Designing a minibinder against a RecO N-terminal domain

This site asks a binder to cover hydrophobic side chains while accommodating the charges around them. Its strands mix leucine, isoleucine and valine with basic and acidic residues, and its loops expose polar backbone groups. It belongs to the DNA replication/recombination mediator RecO N-terminal domain-containing protein from Candidatus Sungbacteria. All structures and effects on binding described here come from computation, not experiment.

Target sequence: MYSTEGIVLKKLDIGEADTLYGIYTRDYGKIRALAHGIRKEEAKLRGHLEVLSLSGIGFVVGRAGEKLIAANLMRFWPQVRSREHTVRLATEIARDVDTQCFPGEKDESVWELLLATFAALDRDDFSDDEAQSFLTDFRGRLREHLGYGASEEEEIV

The starting binder, 64 residues long, is the first lead: MKISKEQKKKFLKLLEKFKEGNISEDEYIELLQLVVDFLGDDGKDILDFLDDFDEEEFEDFINR

Predicted starting complex, target first:
């Protein structure tokens, strides 16, 4: 069994009772894991996996993919959800991470960036001025941590 | 289990892509949805089905 912290980037319901989660994890990078039966009323994982939230998770790896077997919600980030512009920014950030990070590659810098980013969006005083360049700044920092084109300092050295 | 020949062909193609590490996310979702369709909504574990998949047994199952 693998255990880590993860930020839920997206979800998709599969059939009547299952949900497929895209999760960026601290220790295992991006994973795609199925929660069997999570939409049943007796499900142990129910309510512990929310999109754009931080959860502790446990999973197993099979030939057919990752299966979630444990979860507990750690950070809900309520202000991110309460405002249209922060929800939009957080959704775009989750999409960027989902599309640009390789599955299974741990990156502590990307992890810390994501935590700081969601904390910033969760501030009660997050302003329209901050929002104006927020996504562009995040995308620049994400690309730098992922090594696209390498930093200018590294290329000079 | 009621499976068209077209669904069976699609399933085997997607499963091969998955085993080779060549499957896209959309194709993986399609693979999972096909397994749901095969098993119905009785709550069976679709990943266990895929982990235990045997093509010969599958052929026998769908042909009755």

Initially, the binder's helix 2 lies over target L12, I14 and L20. Helix 3 meets target L34, R63, A64 and K67, while the loop between these helices reaches target E16 and H36. Every change below is made to the binder.

1. What happens with F18I in helix 1, L32F in helix 2 and D45E in a loop? The predicted effect is strongly negative. In the starting design, F18 packs against target R63 and A64, L32 covers target L20, and D45 forms a salt bridge with target K67. The variant cannot be placed reliably, so its contacts offer no explanation.

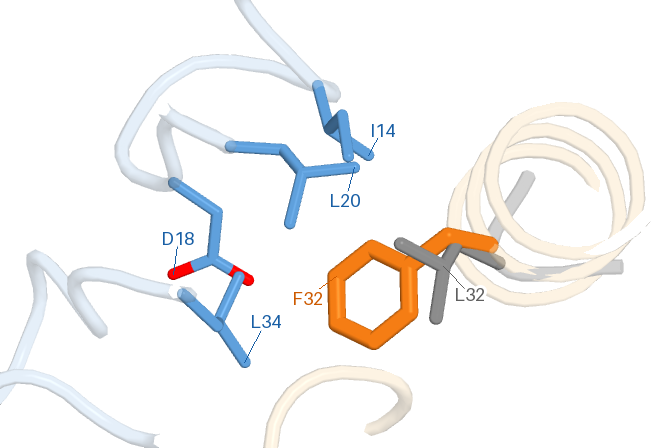
L32F is shown near target I14, D18, L20 and L34, with the old side chain gray, the new one orange and target residues blue. Throughout, dashed lines are the polar contacts of just the one model drawn; some don't hold up in repeat predictions, and the text doesn't count them.

2. How does the starting design respond to F18L, V36K and D51Y? This is a far poorer predicted binder, with no dependable pose. V36 rested on target I14 and G15, and D51's side chain hydrogen-bonded to the backbone of target R63 and A64. A charge beside the hydrophobic patch or a ring replacing aspartate could each be costly.

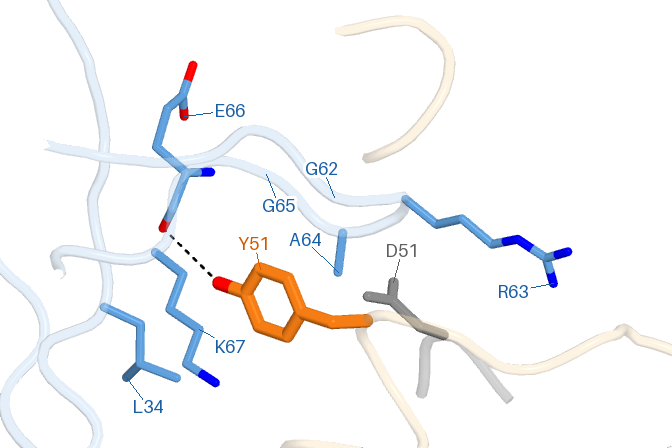
D51Y is shown with target L34 and G62 through K67.

3. What about F18I with the loop changes D41N and K44S? The modelled interface improves, and this variant becomes the current lead. D41 sat near the like charge of target E16, whereas neutral N41 hydrogen-bonds to that residue's side chain and backbone. I18 keeps target A64 but leaves R63, and S44 only grazes the target. Binder L32 and I46 gain contacts with target I14 and D18, respectively. Relieved repulsion is a plausible cause, though no change is isolated.

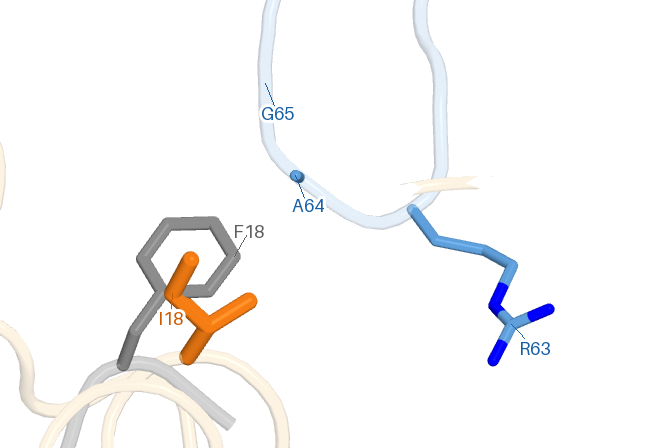
F18I is shown beside target R63, A64 and G65.

4. What do Q33F in helix 2 and L50V in helix 3 do? The pair is computed to be highly unfavorable. Q33 only skimmed target I14 and G15, while L50 packed against target A64. Valine is shorter and less suited to helices, but without a trustworthy pose the cause stays open.

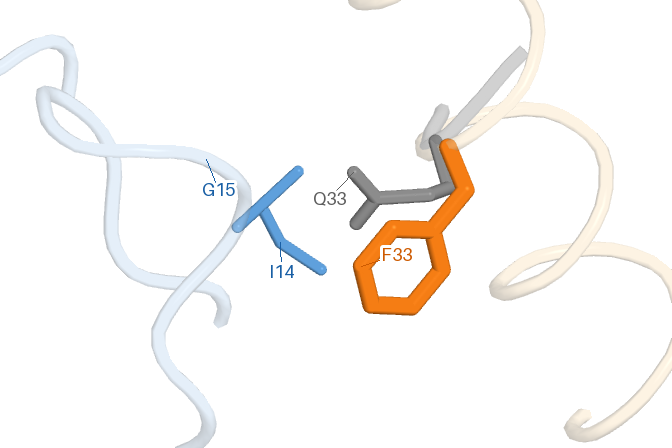
Q33F is shown near target I14 and G15, with the variant laid onto the earlier design's pose.

5. How do D45N and L50Y fare together? They are predicted to be very damaging, and the binder's position becomes uncertain. Asparagine lacks the charge that paired D45 with target K67, and tyrosine brings a large ring where leucine met target A64. Either might matter.

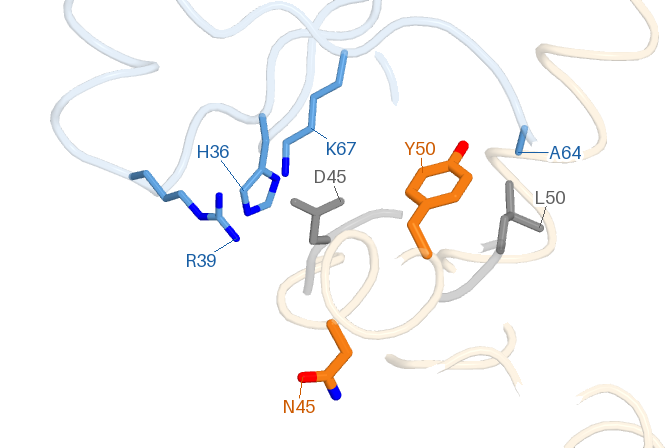
L50Y and D45N are shown with target H36, R39, A64 and K67, the variant laid onto the earlier design's pose.

6. What follows from I18Q and, in helix 3, L47Y? The predicted effect is positive, and both changes join the current lead. Y47 keeps leucine's contacts with target L34, A64 and K67, extends to G65 and E66, and hydrogen-bonds to the backbone of G62 and G65. Q18 trades packing on target A64 for a hydrogen bond to the R63 backbone, although binder D51 loses its bond to A64. Both new side chains carry polar tips, which may suit this loop's exposed backbone.

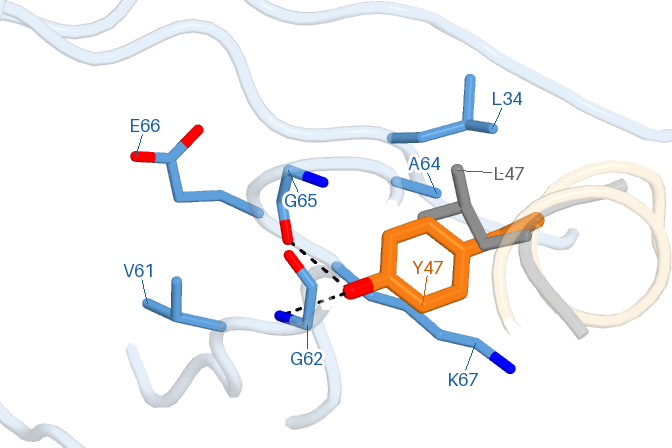
L47Y is shown among target L34, V61, G62, A64, G65, E66 and K67.

7. What is the effect of V36L with the loop change F53Y? The modelled interface deteriorates sharply. The binder shifts: V36 lay on target I14 and G15, but L36 meets target R32, and binder N41 stops packing on target G15 and E16. Position 53 loses its faint contact with target R63. Even a conservative pair can accompany a different pose.

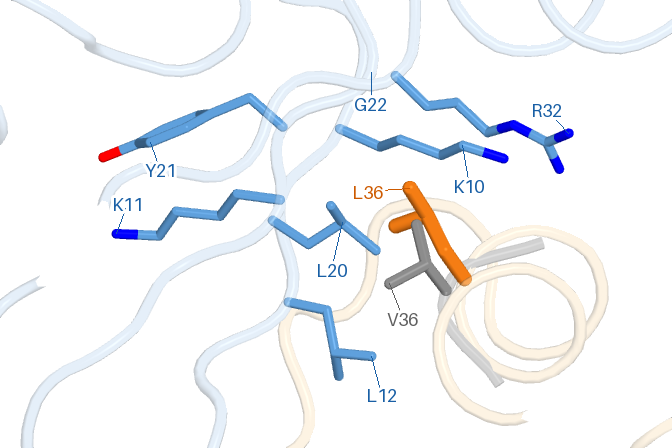
V36L is shown with target K10, K11, L12, L20, Y21, G22 and R32, the old binder laid onto the new pose.

8. And if F53Y is paired with S24L, in another loop? The result is computed to be strongly unfavorable. L24 loses serine's slight touch on target R32, and Y53, like F53, just brushes target R63. These marginal contacts explain little. Elsewhere, binder I29 and L32 lose packing on target L20 and L34, respectively, suggesting an indirect effect.

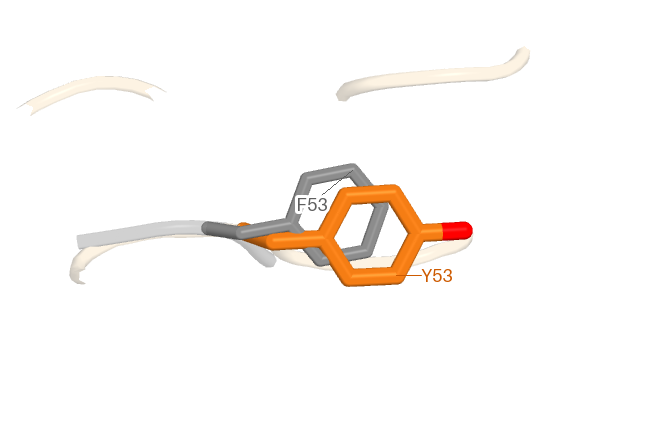
F53Y is shown with no target residue close enough to be drawn.

9. What comes of L32A and F53L? The variant is a much poorer predicted binder and has no reliable placement. In the current lead, L32 spans target I14, L20 and L34, while F53 scarcely reaches the target. Alanine would probably leave that hydrophobic cluster poorly covered, though F53L may also contribute.

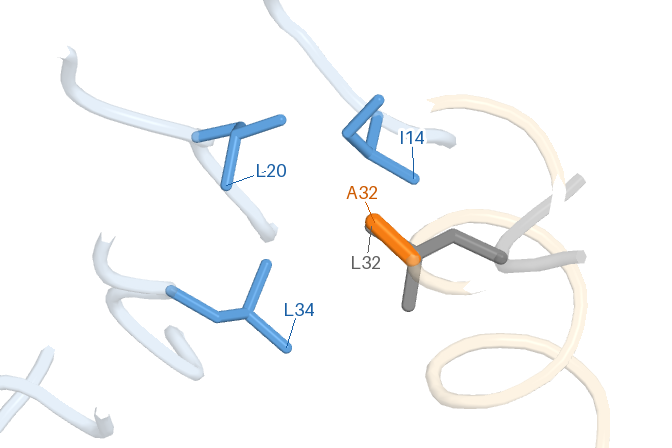
L32A is shown facing target I14, L20 and L34.

10. How do I29Y and V36R in helix 2 combine with N41H? The predicted effect is heavily negative. Y29 gains target I14 and a hydrogen bond to the D13 backbone, but gives up L20. R36 exchanges target G15 for a salt bridge with D18. H41 loses asparagine's hold on target G15 and E16, and binder L32 leaves target L34. The new polar bonds apparently cannot offset these losses.

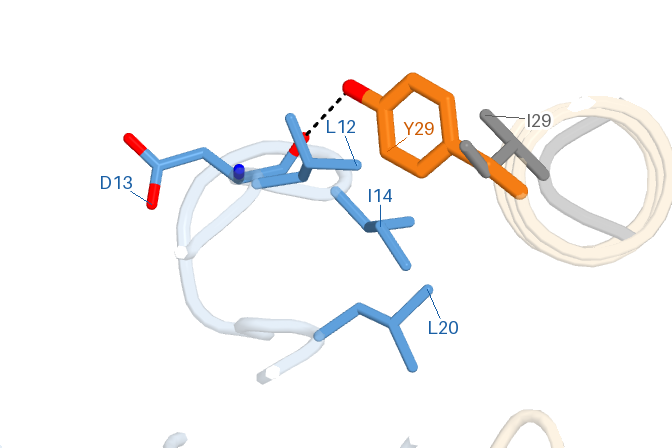
I29Y is shown with target L12, D13, I14 and L20.

11. What happens with S24Y and N41Y? These tyrosines are predicted to be severely damaging, and no convincing pose emerges. S24 had little contact to lose, but N41 fitted against target G15 and hydrogen-bonded to the E16 backbone. A ring may be too bulky there, although this remains conjecture.

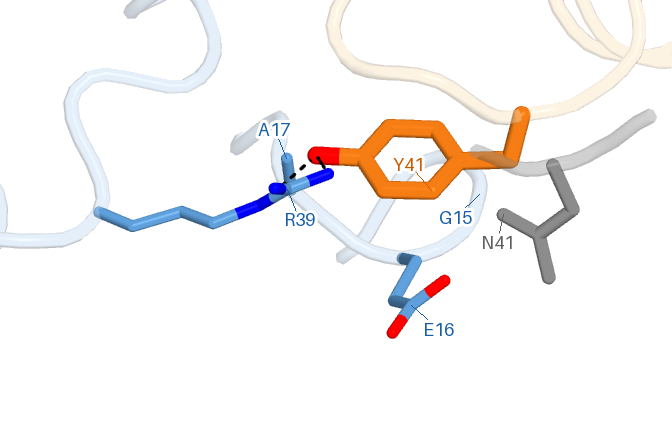
N41Y is shown near target G15, E16, A17 and R39.

12. How does the current lead respond to E25R, D48E and F53E? The modelled interface deteriorates greatly, leaving the binding geometry unresolved. E25, in helix 2, formed a salt bridge with target K10 while lying near D98. Arginine might suit D98 but would repel K10. D48E lengthens the acid that paired with target K67, and F53E adds a charge at the periphery. Their effects cannot be separated.

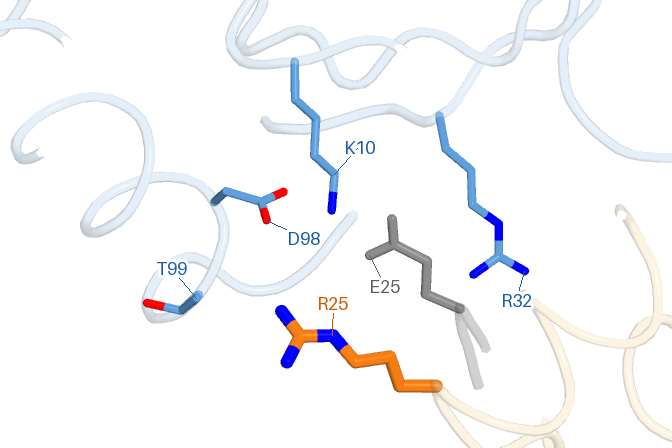
E25R is shown with target K10, R32, D98 and T99, the variant laid onto the earlier design's pose.

13. What do S44H and, in helix 3, I46H bring? The outcome is computed to be very unfavorable. H44 adds a backbone hydrogen bond to target H36, and H46 bonds to target D18. However, isoleucine's packing on target I14 and L34 disappears, as does binder V36's on target I14 and G15. Polar histidine seems a poor cover for this hydrophobic surface.

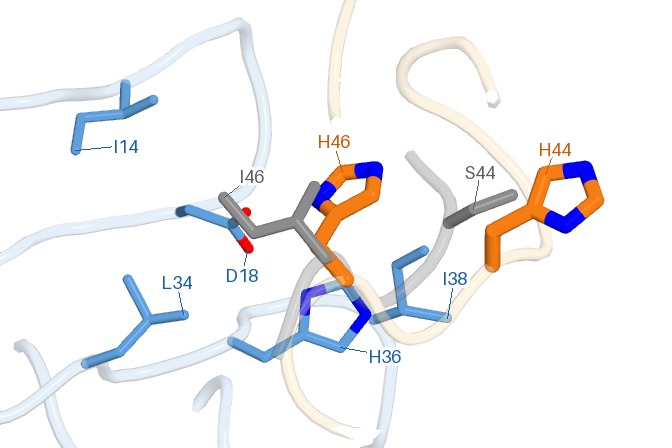
I46H and S44H are shown with target I14, D18, L34, H36 and I38.

14. What about the loop change G43K with Y47F and D51S? This is a far poorer predicted binder. K43 gains a salt bridge with target E16, but binder N41 loses its bond to that residue's backbone. F47 still packs against the target, yet without a hydroxyl it forfeits the bonds to G62 and G65. S51's side chain bonds to the backbone of target A64 instead of R63. The missing hydroxyl is one likely contributor.

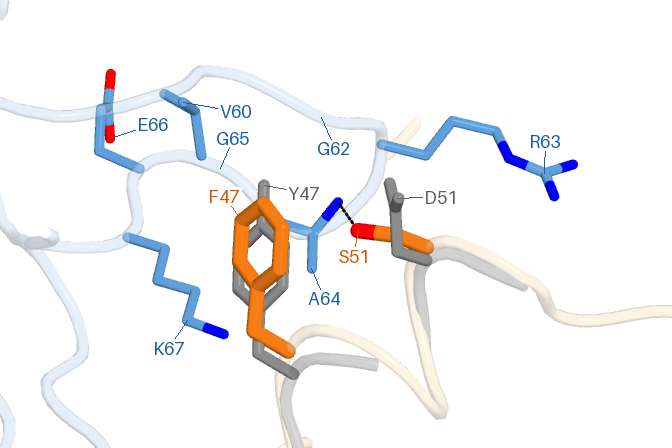
Y47F and D51S are shown with target V60 and G62 through K67.

15. What results from N41D, I46P and Y47L? The combination is predicted to be highly damaging. Restored to aspartate, position 41 makes no lasting contact, perhaps repelled by target E16. L47 keeps target L34, A64 and K67 but lacks tyrosine's hydrogen bonds. P46 leaves target I14 and may distort helix 3, while binder L32 loses target I14 and L34.

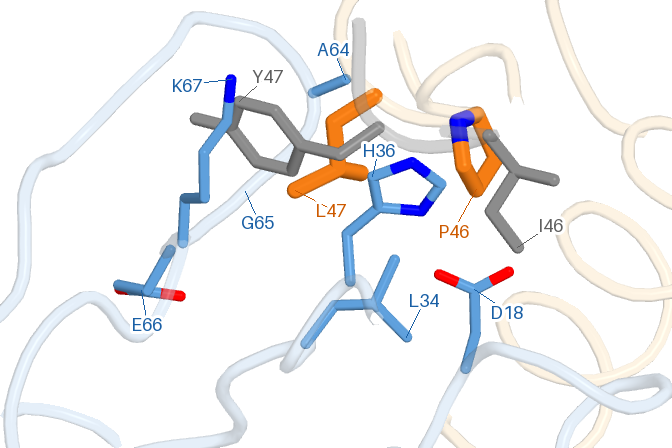
Y47L and I46P are shown with target D18, L34, H36 and A64 through K67.

16. How do L32F and L50F fare? Their predicted effect is strongly negative. F32 keeps target I14 and reaches A64, but abandons L20 and L34. F50 retains target A64 and adds a backbone hydrogen bond to R63, while binder Q18 loses its bond to R63. The larger rings seem to rearrange the packing without filling it better.

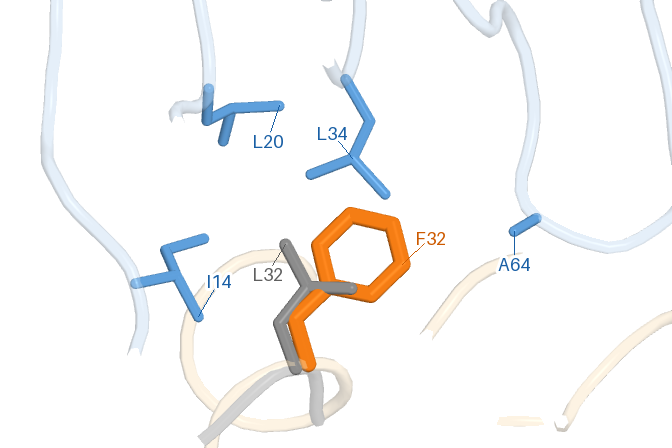
L32F is shown with target I14, L20, L34 and A64.

The best design is variant 6, which carries F18Q, D41N, K44S and L47Y. It is a far better predicted binder than the start, and its interface is modelled with confidence.

Final sequence: MKISKEQKKKFLKLLEKQKEGNISEDEYIELLQLVVDFLGNDGSDIYDFLDDFDEEEFEDFINR

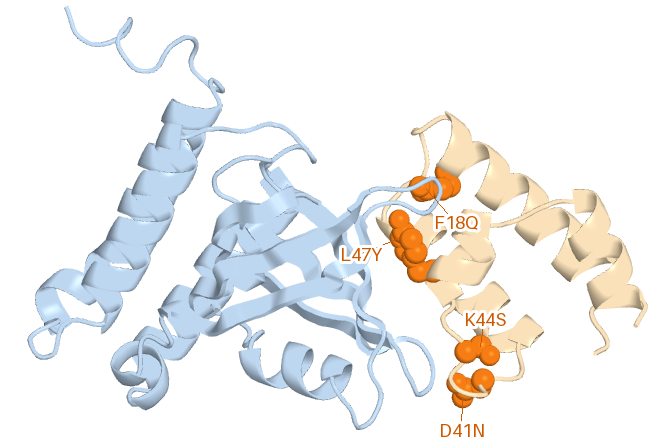
The final complex is shown with the target pale blue, the binder pale orange and side chains that differ from the start as orange spheres.

Because every variant combines changes, preferences at single positions are inferences. The predictions favor aliphatic side chains over the target's L12, I14, L20 and L34, supplied by binder I29, L32, V36 and I46. For the target's G62–G65 loop, they favor packing combined with hydrogen bonds to the backbone: binder Y47 does both, supported by Q18, Y28, L50 and D51. Beside target E16 they favor a small neutral amide, N41, and the best design keeps acids opposite the target's lysines, E25 at K10 and D45 and D48 at K67.

The predictions argue against an acid or ring at binder position 41, shrinking or enlarging L32 or L50, removing Y47's hydroxyl, and trading hydrophobic packing for an extra salt bridge or hydrogen bond. Even peripheral F53 deserves caution, since every variant that replaces it is a much poorer predicted binder.